The starting design was an 81-residue minibinder that laid a helix and a small sheet against its target, a DUF4365 domain-containing protein from Actinomycetes. All structures and binding outcomes described here were computed, and none was measured.

Target sequence: MGLNSEVWQGHFAEGLVWALSCAAGLNPGKRSLDVDGVDIQIGFPGKSRTMRYPMIEAQVKSCCNPAFVGNSLSYVIPVKNYNDLVGRVGVELPTRRYLFFVHTPSSKADYVVSSESSSNFHHAIYWVDLMCREPVDPERQASKSVHIPRENLLTVDSLTSLVKGEAPKDVVGG

Starting design: SSSAFATAEDRRNMAKAVAAVVAAARKQGSDVKVTRKDGNVTVILTPKKSKKFAGYRAERQTITFDGSGKVLSSDLYFKKA

Here is the predicted structure of the unmutated complex.
């Protein structure tokens, strides 16, 4: 019964995304009000090839026992969260949005193993772009299954690519 | 009852994940090294340019995959800027 463990898991997941953003030399931040599920904003503190001070927004979800199915993992999210991430709603989102998914160990004792020179975190952060998807009618269903390609790993470099608007092309159909 | 050998699908999944990490590293100018040990694959990323955030910079990031292509761990290495 993990009410407290779910709170700690969520805090760990958001903290890890924040730490990775800093490690990548990016500018993480949060908005003061949570009206659309965005947990973190991440900016590039300069120019990319096409944008000045580009930034993204992300919802951060976590799970200790995700379903790995072939070359993807599957995760069920509330329809409201899903609809806040998709782009085919008729009215444009002004900022690129991603779902970040943190695969955690089942025990918080295993979240991080630290030494004088490094912190080893477990296990991984994945990303997915749902901008090409259509919204789901919340009156017809409560949740939506999202499939996240296993190769969509968040690293210092791939996160930088997402923020700069240089995302890898092959992330959609895994 | 782990297998000593990954299935063909497992090898393909791992190869795709490693290739994606390497491609992102090349796009951002990071050096990358891939090593193999005990059925695991480790990718070591070294950013080419130090980030300018005060007090904390990743010197490198290390990602370890098991034989099925699942990520076992990710290490962030820091040193004083």
């Amino acid at each position: 019964m993990g009410l407290n463990s779910e709170v700690w898991q969520g805090h760990f997941a958001e903290g890890l995304v924040w730490a990775l953003s800093c490690a990548a030399g990016l500018n993480p931040g949060k908005r003061s009000l949570d009206v659309d599920g965005v947990d973190i904003q991440i900016g590039f503190p300069g120019k990319s090839r096409t944008m000045r001070y580009p930034m993204i927004e992300a919802q951060v979800k976590s799970c200790c026992n995700p379903a790995f199915v072939g070359n993807s993992l599957s995760y069920v999210i509330p329809v409201k969260n899903y609809n806040d991430l998709v782009g085919r709603v008729g009215v444009e989102l002004p900022t690129r949005r991603y779902l970040f998914f943190v695969h955690t160990p089942s025990s918080k004792a295993d979240y991080v193993v630290s030494s004088e020179s490094s912190s080893n975190f477990h296990h991984a952060i994945y990303w997915v772009d749902l901008m090409c998807r259509e919204p789901v009618d919340p009156e017809r269903q409560a949740s939506k299954s999202v499939h996240i390609p296993r190769e969509n790993l968040l690293t210092v470099d791939s996160l930088t690519s997402l923020v700069k608007g240089e995302a890898p092309k092959d992330v959609v159909g895994g | 009852s782990s297998s000593a050998f990954a299935t063909a699908e497992d090898r393909r999944n791992m190869a795709k994940a490693v290739a994606a990490v390497v491609a992102a590293a090349r796009k951002q100018g990071s050096d990358v090294k891939v090593t193999r040990k005990d059925g695991n694959v480790t990718v070591i990323l070294t950013p080419k340019k130090s980030k300018k955030f005060a007090g904390y910079r990743a010197e490198r990031q290390t990602i370890t995959f098991d034989g099925s292509g699942k990520v076992l761990s990710s290490d962030l290495y820091f040193k004083k800027a």

The binder's first helix ran from target Asn71 past Glu151 to the target helix bearing Asp157 and Ser161. Binder Leu45, Gln61 and Ile63 gathered around target Thr155, while the binder's fourth strand paired with the target strand containing Phe121. Each mutant was made by editing the binder, always from the best design so far.

The first mutant carried Lys70Arg, in a loop where the lysine rested on target Phe68. The predicted verdict on Lys70Arg was an improvement, and it was kept. Arginine touched the same ring, so its own contacts did not explain the gain, although binder Leu45, Phe53 and Leu76 found new packing elsewhere.

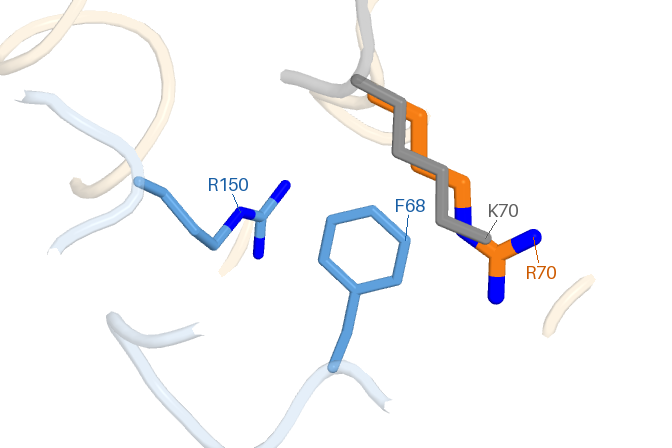
Lys70Arg beside target Phe68 and Arg150, with the old side chain gray, the new one orange and target residues blue. These views use one predicted model apiece and draw its polar contacts as dashes; a bond that most other predictions lack is treated as absent in the text.

Next, Gln28Asn was paired with the reversal Arg70Lys. From the helix, Gln28 had hydrogen-bonded to target Ser161, Lys164 and Glu166, while Arg70 lay on target Phe68. The modelled interaction was essentially unaffected, and neither edit was retained. The shorter asparagine kept the Ser161 bond and traded the other two for one to the target Asp157 backbone, perhaps a fair exchange. Lysine only grazed target Arg150.

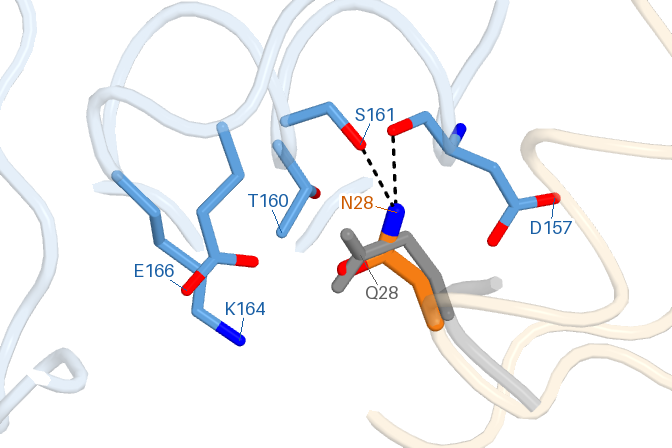
Gln28Asn with target Asp157, Thr160, Ser161, Lys164 and Glu166.

Pro47Ile, Ser74Asn and Asp75Thr came together. The loop proline had skimmed target Ala23 and Val156; on the fourth strand, Ser74 lightly touched target Phe121 and His123, and Asp75 lay against target Asn120. With these edits in the sequence, predicted affinity was higher, and all three were carried forward. Ile47 packed against Val156, Thr75 stayed on Asn120, and Asn74 made hydrogen bonds involving the backbone with Asn120, Phe121 and His123. Added hydrophobic contact and firmer strand pairing may both have helped.

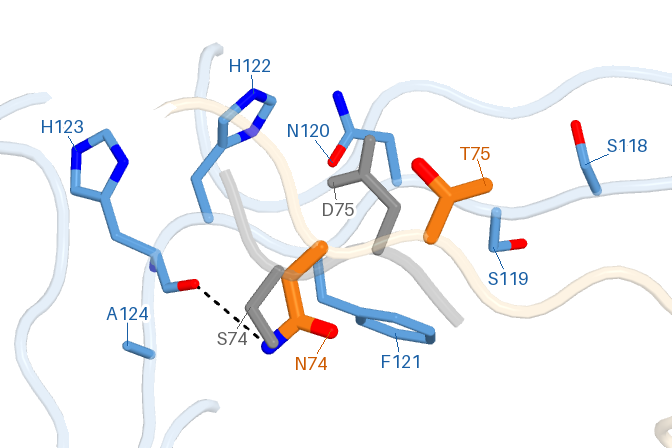
Ser74Asn and Asp75Thr along target Ser118 to Ala124.

Ala24Lys changed a helix residue lying against target Asp157 and Ser158, and Val71Tyr a loop residue nestled on target Ala124 and Leu153. The pair greatly weakened predicted binding and was dropped. No reliable pose emerged, so crowding by the larger side chains was only a plausible guess.

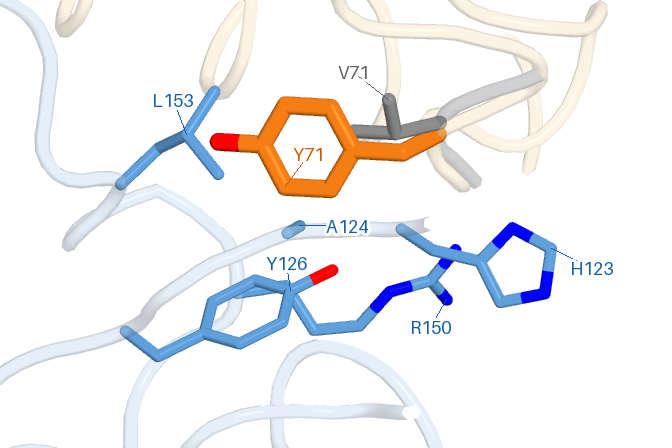
Val71Tyr overlaid on the earlier pose, near target Ala124, Tyr126 and Leu153.

Lys49Met was tried with Gln61Phe. Loop residue Lys49 had brushed target Ala23 to Gly25, whereas Gln61, on the third strand, touched target Thr155 and hydrogen-bonded to the backbone of target Val156. The prediction: a far worse binder, which was discarded. The complex could not be placed with confidence. Phenylalanine cannot make glutamine's side-chain hydrogen bond, which offered one possible cause.

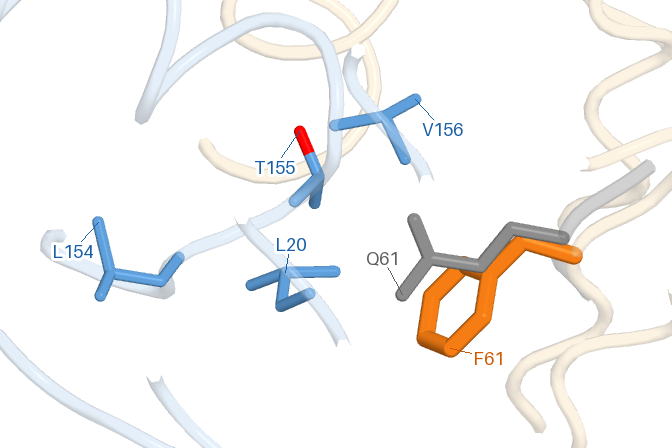
Gln61Phe overlaid on the earlier pose, near target Leu20, Thr155 and Val156.

Another mutant combined Ala17His, Ala25Tyr and Ser30Tyr. In the helix, Ala17 had grazed target Arg150 and Glu151, and Ala25 target Asp157, to which loop residue Ser30 hydrogen-bonded. The computed result was a large setback, and the edits were rejected. Without a trustworthy pose, the three bulky rings could not be judged separately.

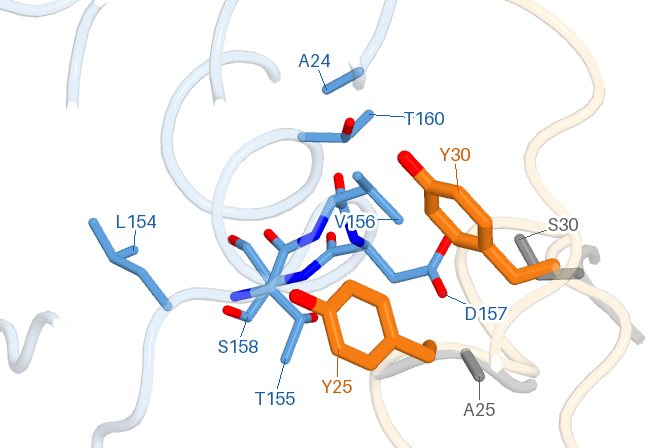
Ala25Tyr and Ser30Tyr overlaid on the earlier pose, around target Thr155, Asp157 and Ser158.

Lys49Ala and Arg70Glu removed two positive loop charges, one skimming target Ala23 to Gly25, the other on target Phe68 and close to the like-charged target Arg150. The predicted interaction hardly changed, so neither was adopted. Ala49 made a backbone hydrogen bond with Gly25, while Glu70 left Phe68 and scarcely reached Arg150. Relief of repulsion may have offset lost packing.

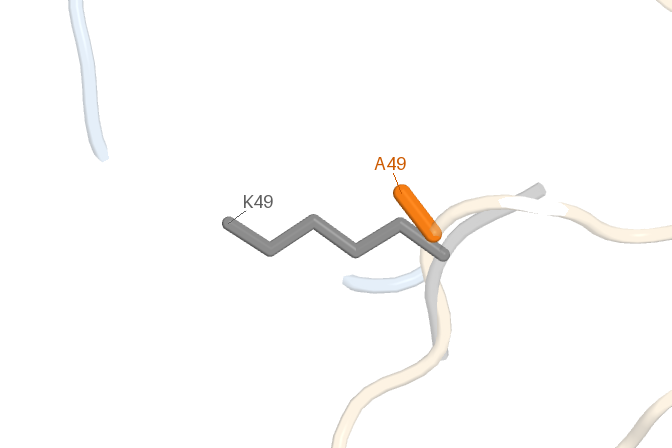
Lys49Ala, with no target residue near enough to be drawn.

Ala24Lys returned, now with Ile47Met. Ala24 had sat against target Asp157 and Ser158, and Ile47 against target Val156. Once both were in place, expected affinity was far lower, and they were set aside. The pose was again uncertain. Two such results cast suspicion on lysine at a snug helix position, though it was never tested alone.

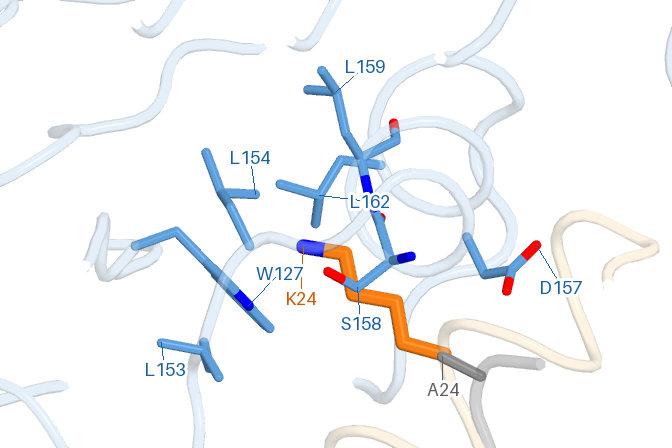
Ala24Lys overlaid on the earlier pose, near target Trp127, Asp157 and Ser158.

Ala25Val and Asn74Thr altered the light helix contact with target Asp157 and the strand residue bonded to target Asn120, Phe121 and His123. They sharply weakened modelled binding and were not kept. Val25 pressed on Asp157, and Thr74 held the Phe121 and His123 bonds but lost the one to Asn120. Both side chains branch close to the backbone, and either might have fitted poorly.

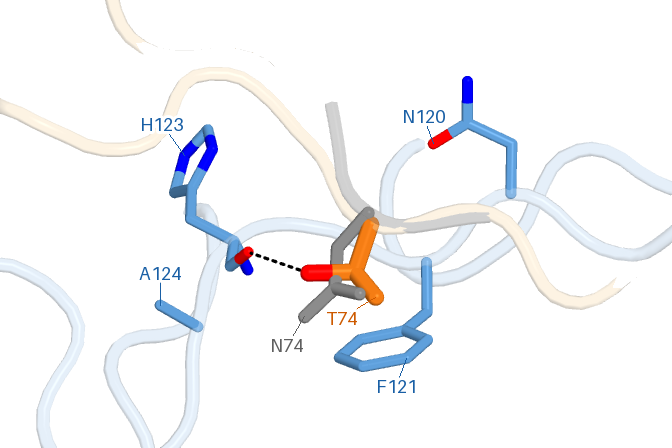
Asn74Thr facing target Asn120, Phe121, His123 and Ala124.

Arg70Lys and Thr75Asp restored starting residues at the contacts with target Phe68 and Asn120. The computed outcome: a worse binder, so Arg70 and Thr75 stayed. Lys70 slipped off Phe68, and although Asp75 hydrogen-bonded to Asn120, binder Asn74 lost its own bond there. Since Arg70Lys had been tolerated in another pairing, the likelier cause was aspartate, which suits strands less well than threonine.

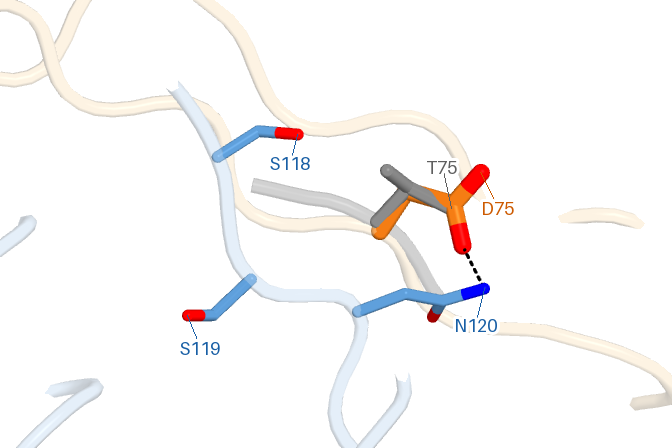
Thr75Asp beside target Ser118, Ser119 and Asn120.

Lys49Gly, Asn74Ser and Thr75Ile changed the loop near target Gly25 and the strand pair along target Asn120, Phe121 and His123. In sum, this was a predicted setback, and it was abandoned. Gly49 made no lasting contact, and nearby binder Lys51 let go of target Cys22. Ser74 kept only the Phe121 bond, while Ile75 still touched Asn120. A looser loop or weaker strand pairing could have been responsible.

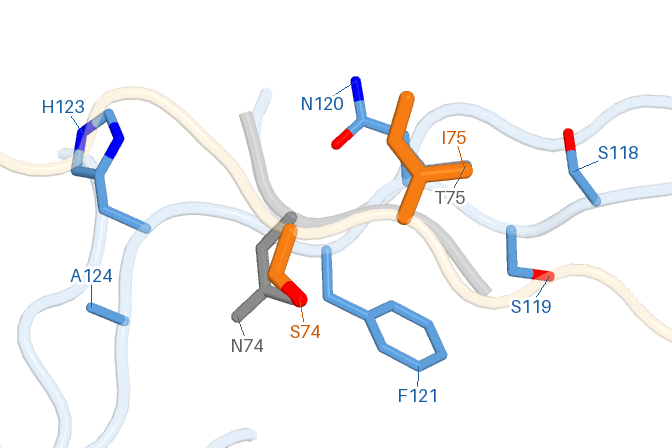
Asn74Ser and Thr75Ile opposite target Asn120, Phe121 and His123.

Lys27Arg replaced a helix residue leaning on target Glu166. The modelled interaction was about the same, and lysine remained. Arginine made the same contact with the same charge, apparently adding nothing.

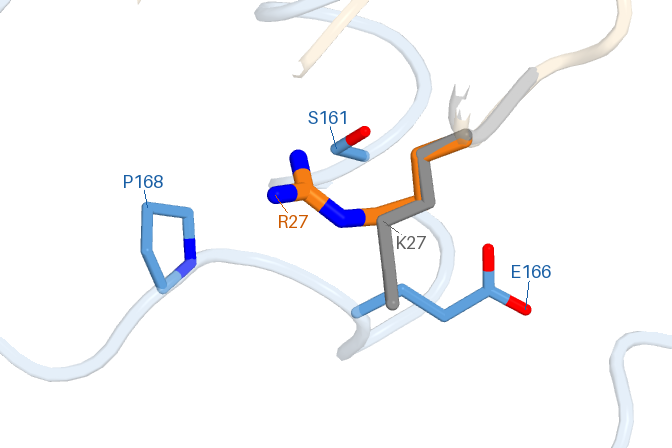
Lys27Arg near target Ser161, Glu166 and Pro168.

Leu45Tyr came with Gly69Asp. Leu45, on the second strand, had rested on target Thr155, and the loop glycine had brushed target Arg150. With these edits, predicted affinity was much lower, and both were dropped. Yet Tyr45 hydrogen-bonded to Thr155, and Asp69 formed a salt bridge with Arg150. Binder Ile63 did lose target Leu153, and binder Lys51 its bond to target Asn27, but the contacts did not clearly explain so large a fall.

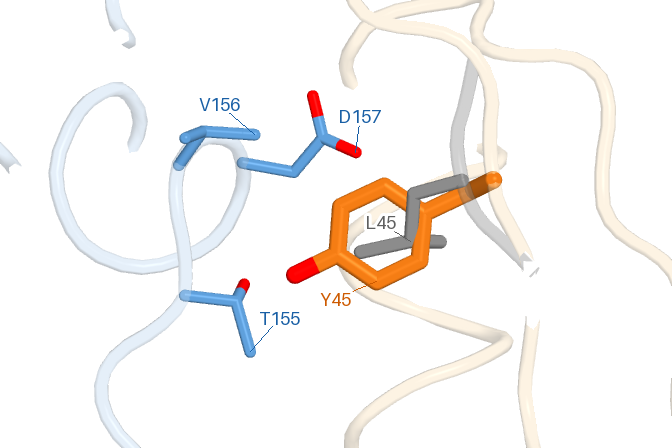
Leu45Tyr against target Thr155, Val156 and Asp157.

Lys49Arg revisited the loop's faint contact with target Ala23 to Gly25. It left predicted binding much as it was and was not adopted. Arginine hydrogen-bonded to the backbone of target Ala24, a bond perhaps too exposed to water to matter.

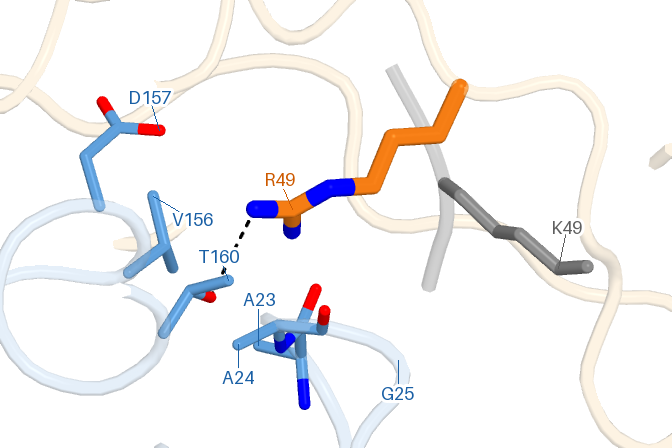
Lys49Arg near target Ala23, Ala24 and Gly25.

Gln61Pro removed the side chain that touched target Thr155 and bonded to the target Val156 backbone. The prediction for Gln61Pro: a much worse binder, so glutamine stayed. Proline scarcely reached Val156, the pose shifted, and binder Leu45 came off Thr155. The lost bond probably mattered, though proline may also have distorted the strand.

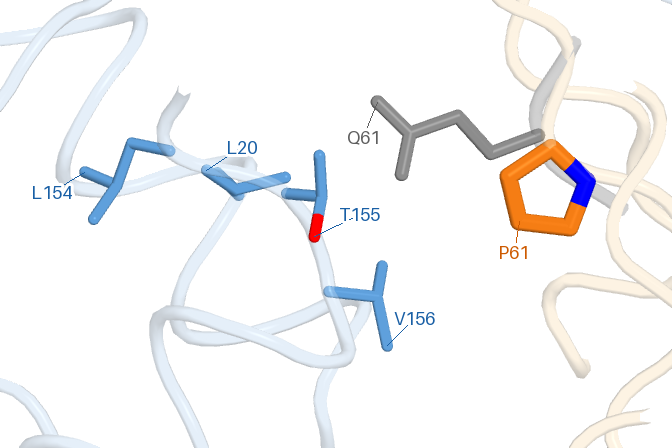
Gln61Pro with target Leu20, Leu154, Thr155 and Val156.

Ala17Asn and Phe65Tyr changed the helix alanine grazing target Arg150 and Glu151 and the third-strand ring resting on target Leu153. The computed verdict was an improvement, making this the best design so far. Asn17 lay against Arg150 and Glu151 and hydrogen-bonded to target Asn71 and the Glu151 backbone. Tyr65 largely withdrew from Leu153, which binder Val21 now touched. Asparagine's bridging of two target loops seemed the likelier benefit, but neither edit was isolated.

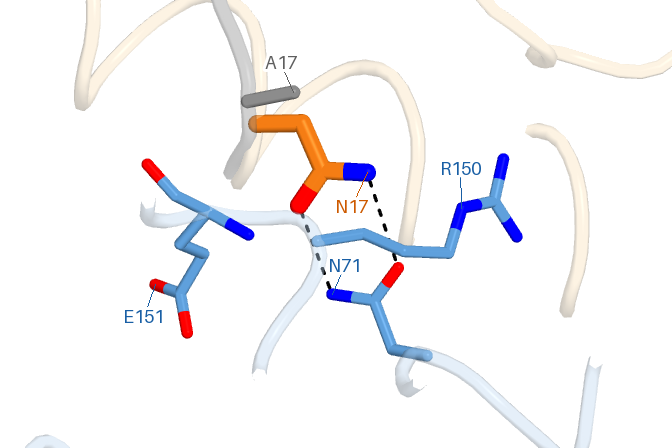
Ala17Asn among target Asn71, Arg150 and Glu151.

Arg70Lys was then paired with Asn74Met, at the contact with target Phe68 and the bonds to target Asn120, Phe121 and His123. The predicted interaction was little affected, and the edits were not taken up. Lysine stayed on Phe68. Methionine kept the backbone bonds to Asn120 and Phe121, and its packing against target Leu16 and Phe121 may have repaid the lost His123 bond.

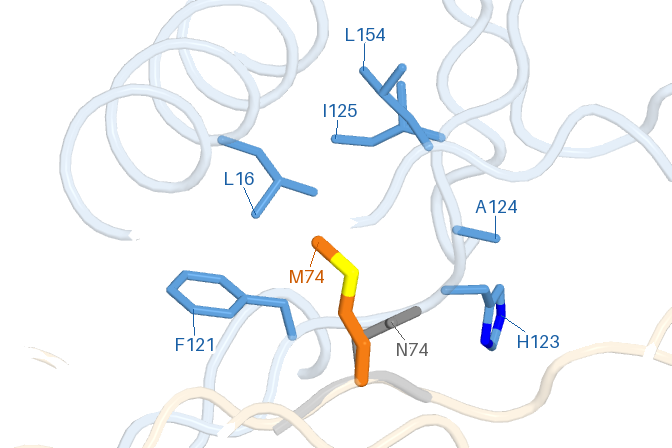
Asn74Met near target Leu16, Phe121 and His123.

Val71Leu lengthened the loop side chain seated on target Ala124 and Leu153. Once leucine was in the sequence, expected affinity was far lower, so valine stayed. Leucine kept Ala124 but lost Leu153, and binder Asn17, Val21 and Arg70 also lost packing. The site appeared to select for shape as well as hydrophobicity.

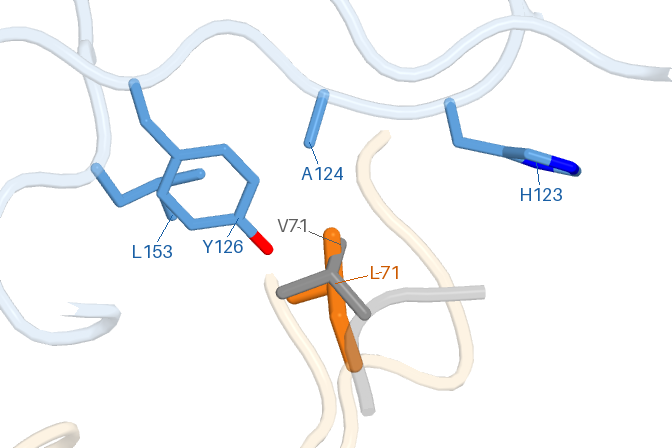
Val71Leu among target His123, Ala124, Tyr126 and Leu153.

The best design overall carried Ala17Asn, Pro47Ile, Phe65Tyr, Lys70Arg, Ser74Asn and Asp75Thr, and was predicted to bind far better than the start, with a confidently modelled interface.

Final design: SSSAFATAEDRRNMAKNVAAVVAAARKQGSDVKVTRKDGNVTVILTIKKSKKFAGYRAERQTITYDGSGRVLSNTLYFKKA

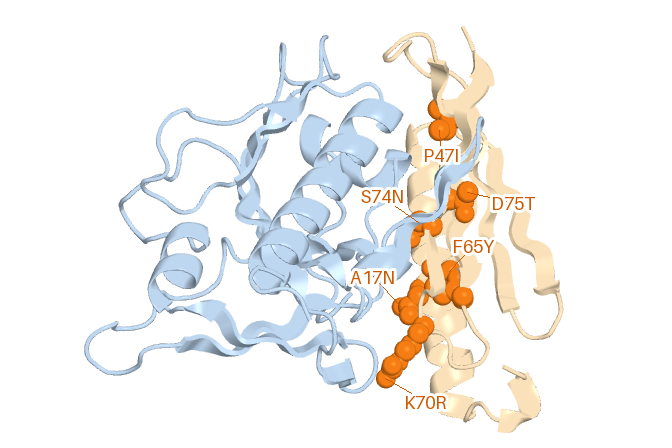
The final complex, with the target pale blue, the binder pale orange and side chains that differ from the start as orange spheres.

The predictions favored a binder that paired a strand with target Ser117 to His123, using asparagine or methionine at position 74 and threonine at 75. They also favored compact Val71 on target Ala124 and Leu153, Gln61 bonded to the target Val156 backbone, and aliphatic Leu45 and Ile47 on target Thr155 and Val156. Along the helix, the preferred pattern was asparagine at 17, alanines at 24 and 25, and an amide at 28 reaching target Ser161, though much of this rested on combined edits. Arginine helped at binder position 70 but was replaceable in some pairings, and positions 27 and 49 accepted either lysine or arginine.

The clearest things to avoid were leucine at 71 and proline at 61. Mutants that added bulk at 24, 25, 30 or 45, or a ring at 61 or 71, were also predicted to bind far worse, in some cases despite new hydrogen bonds or a salt bridge.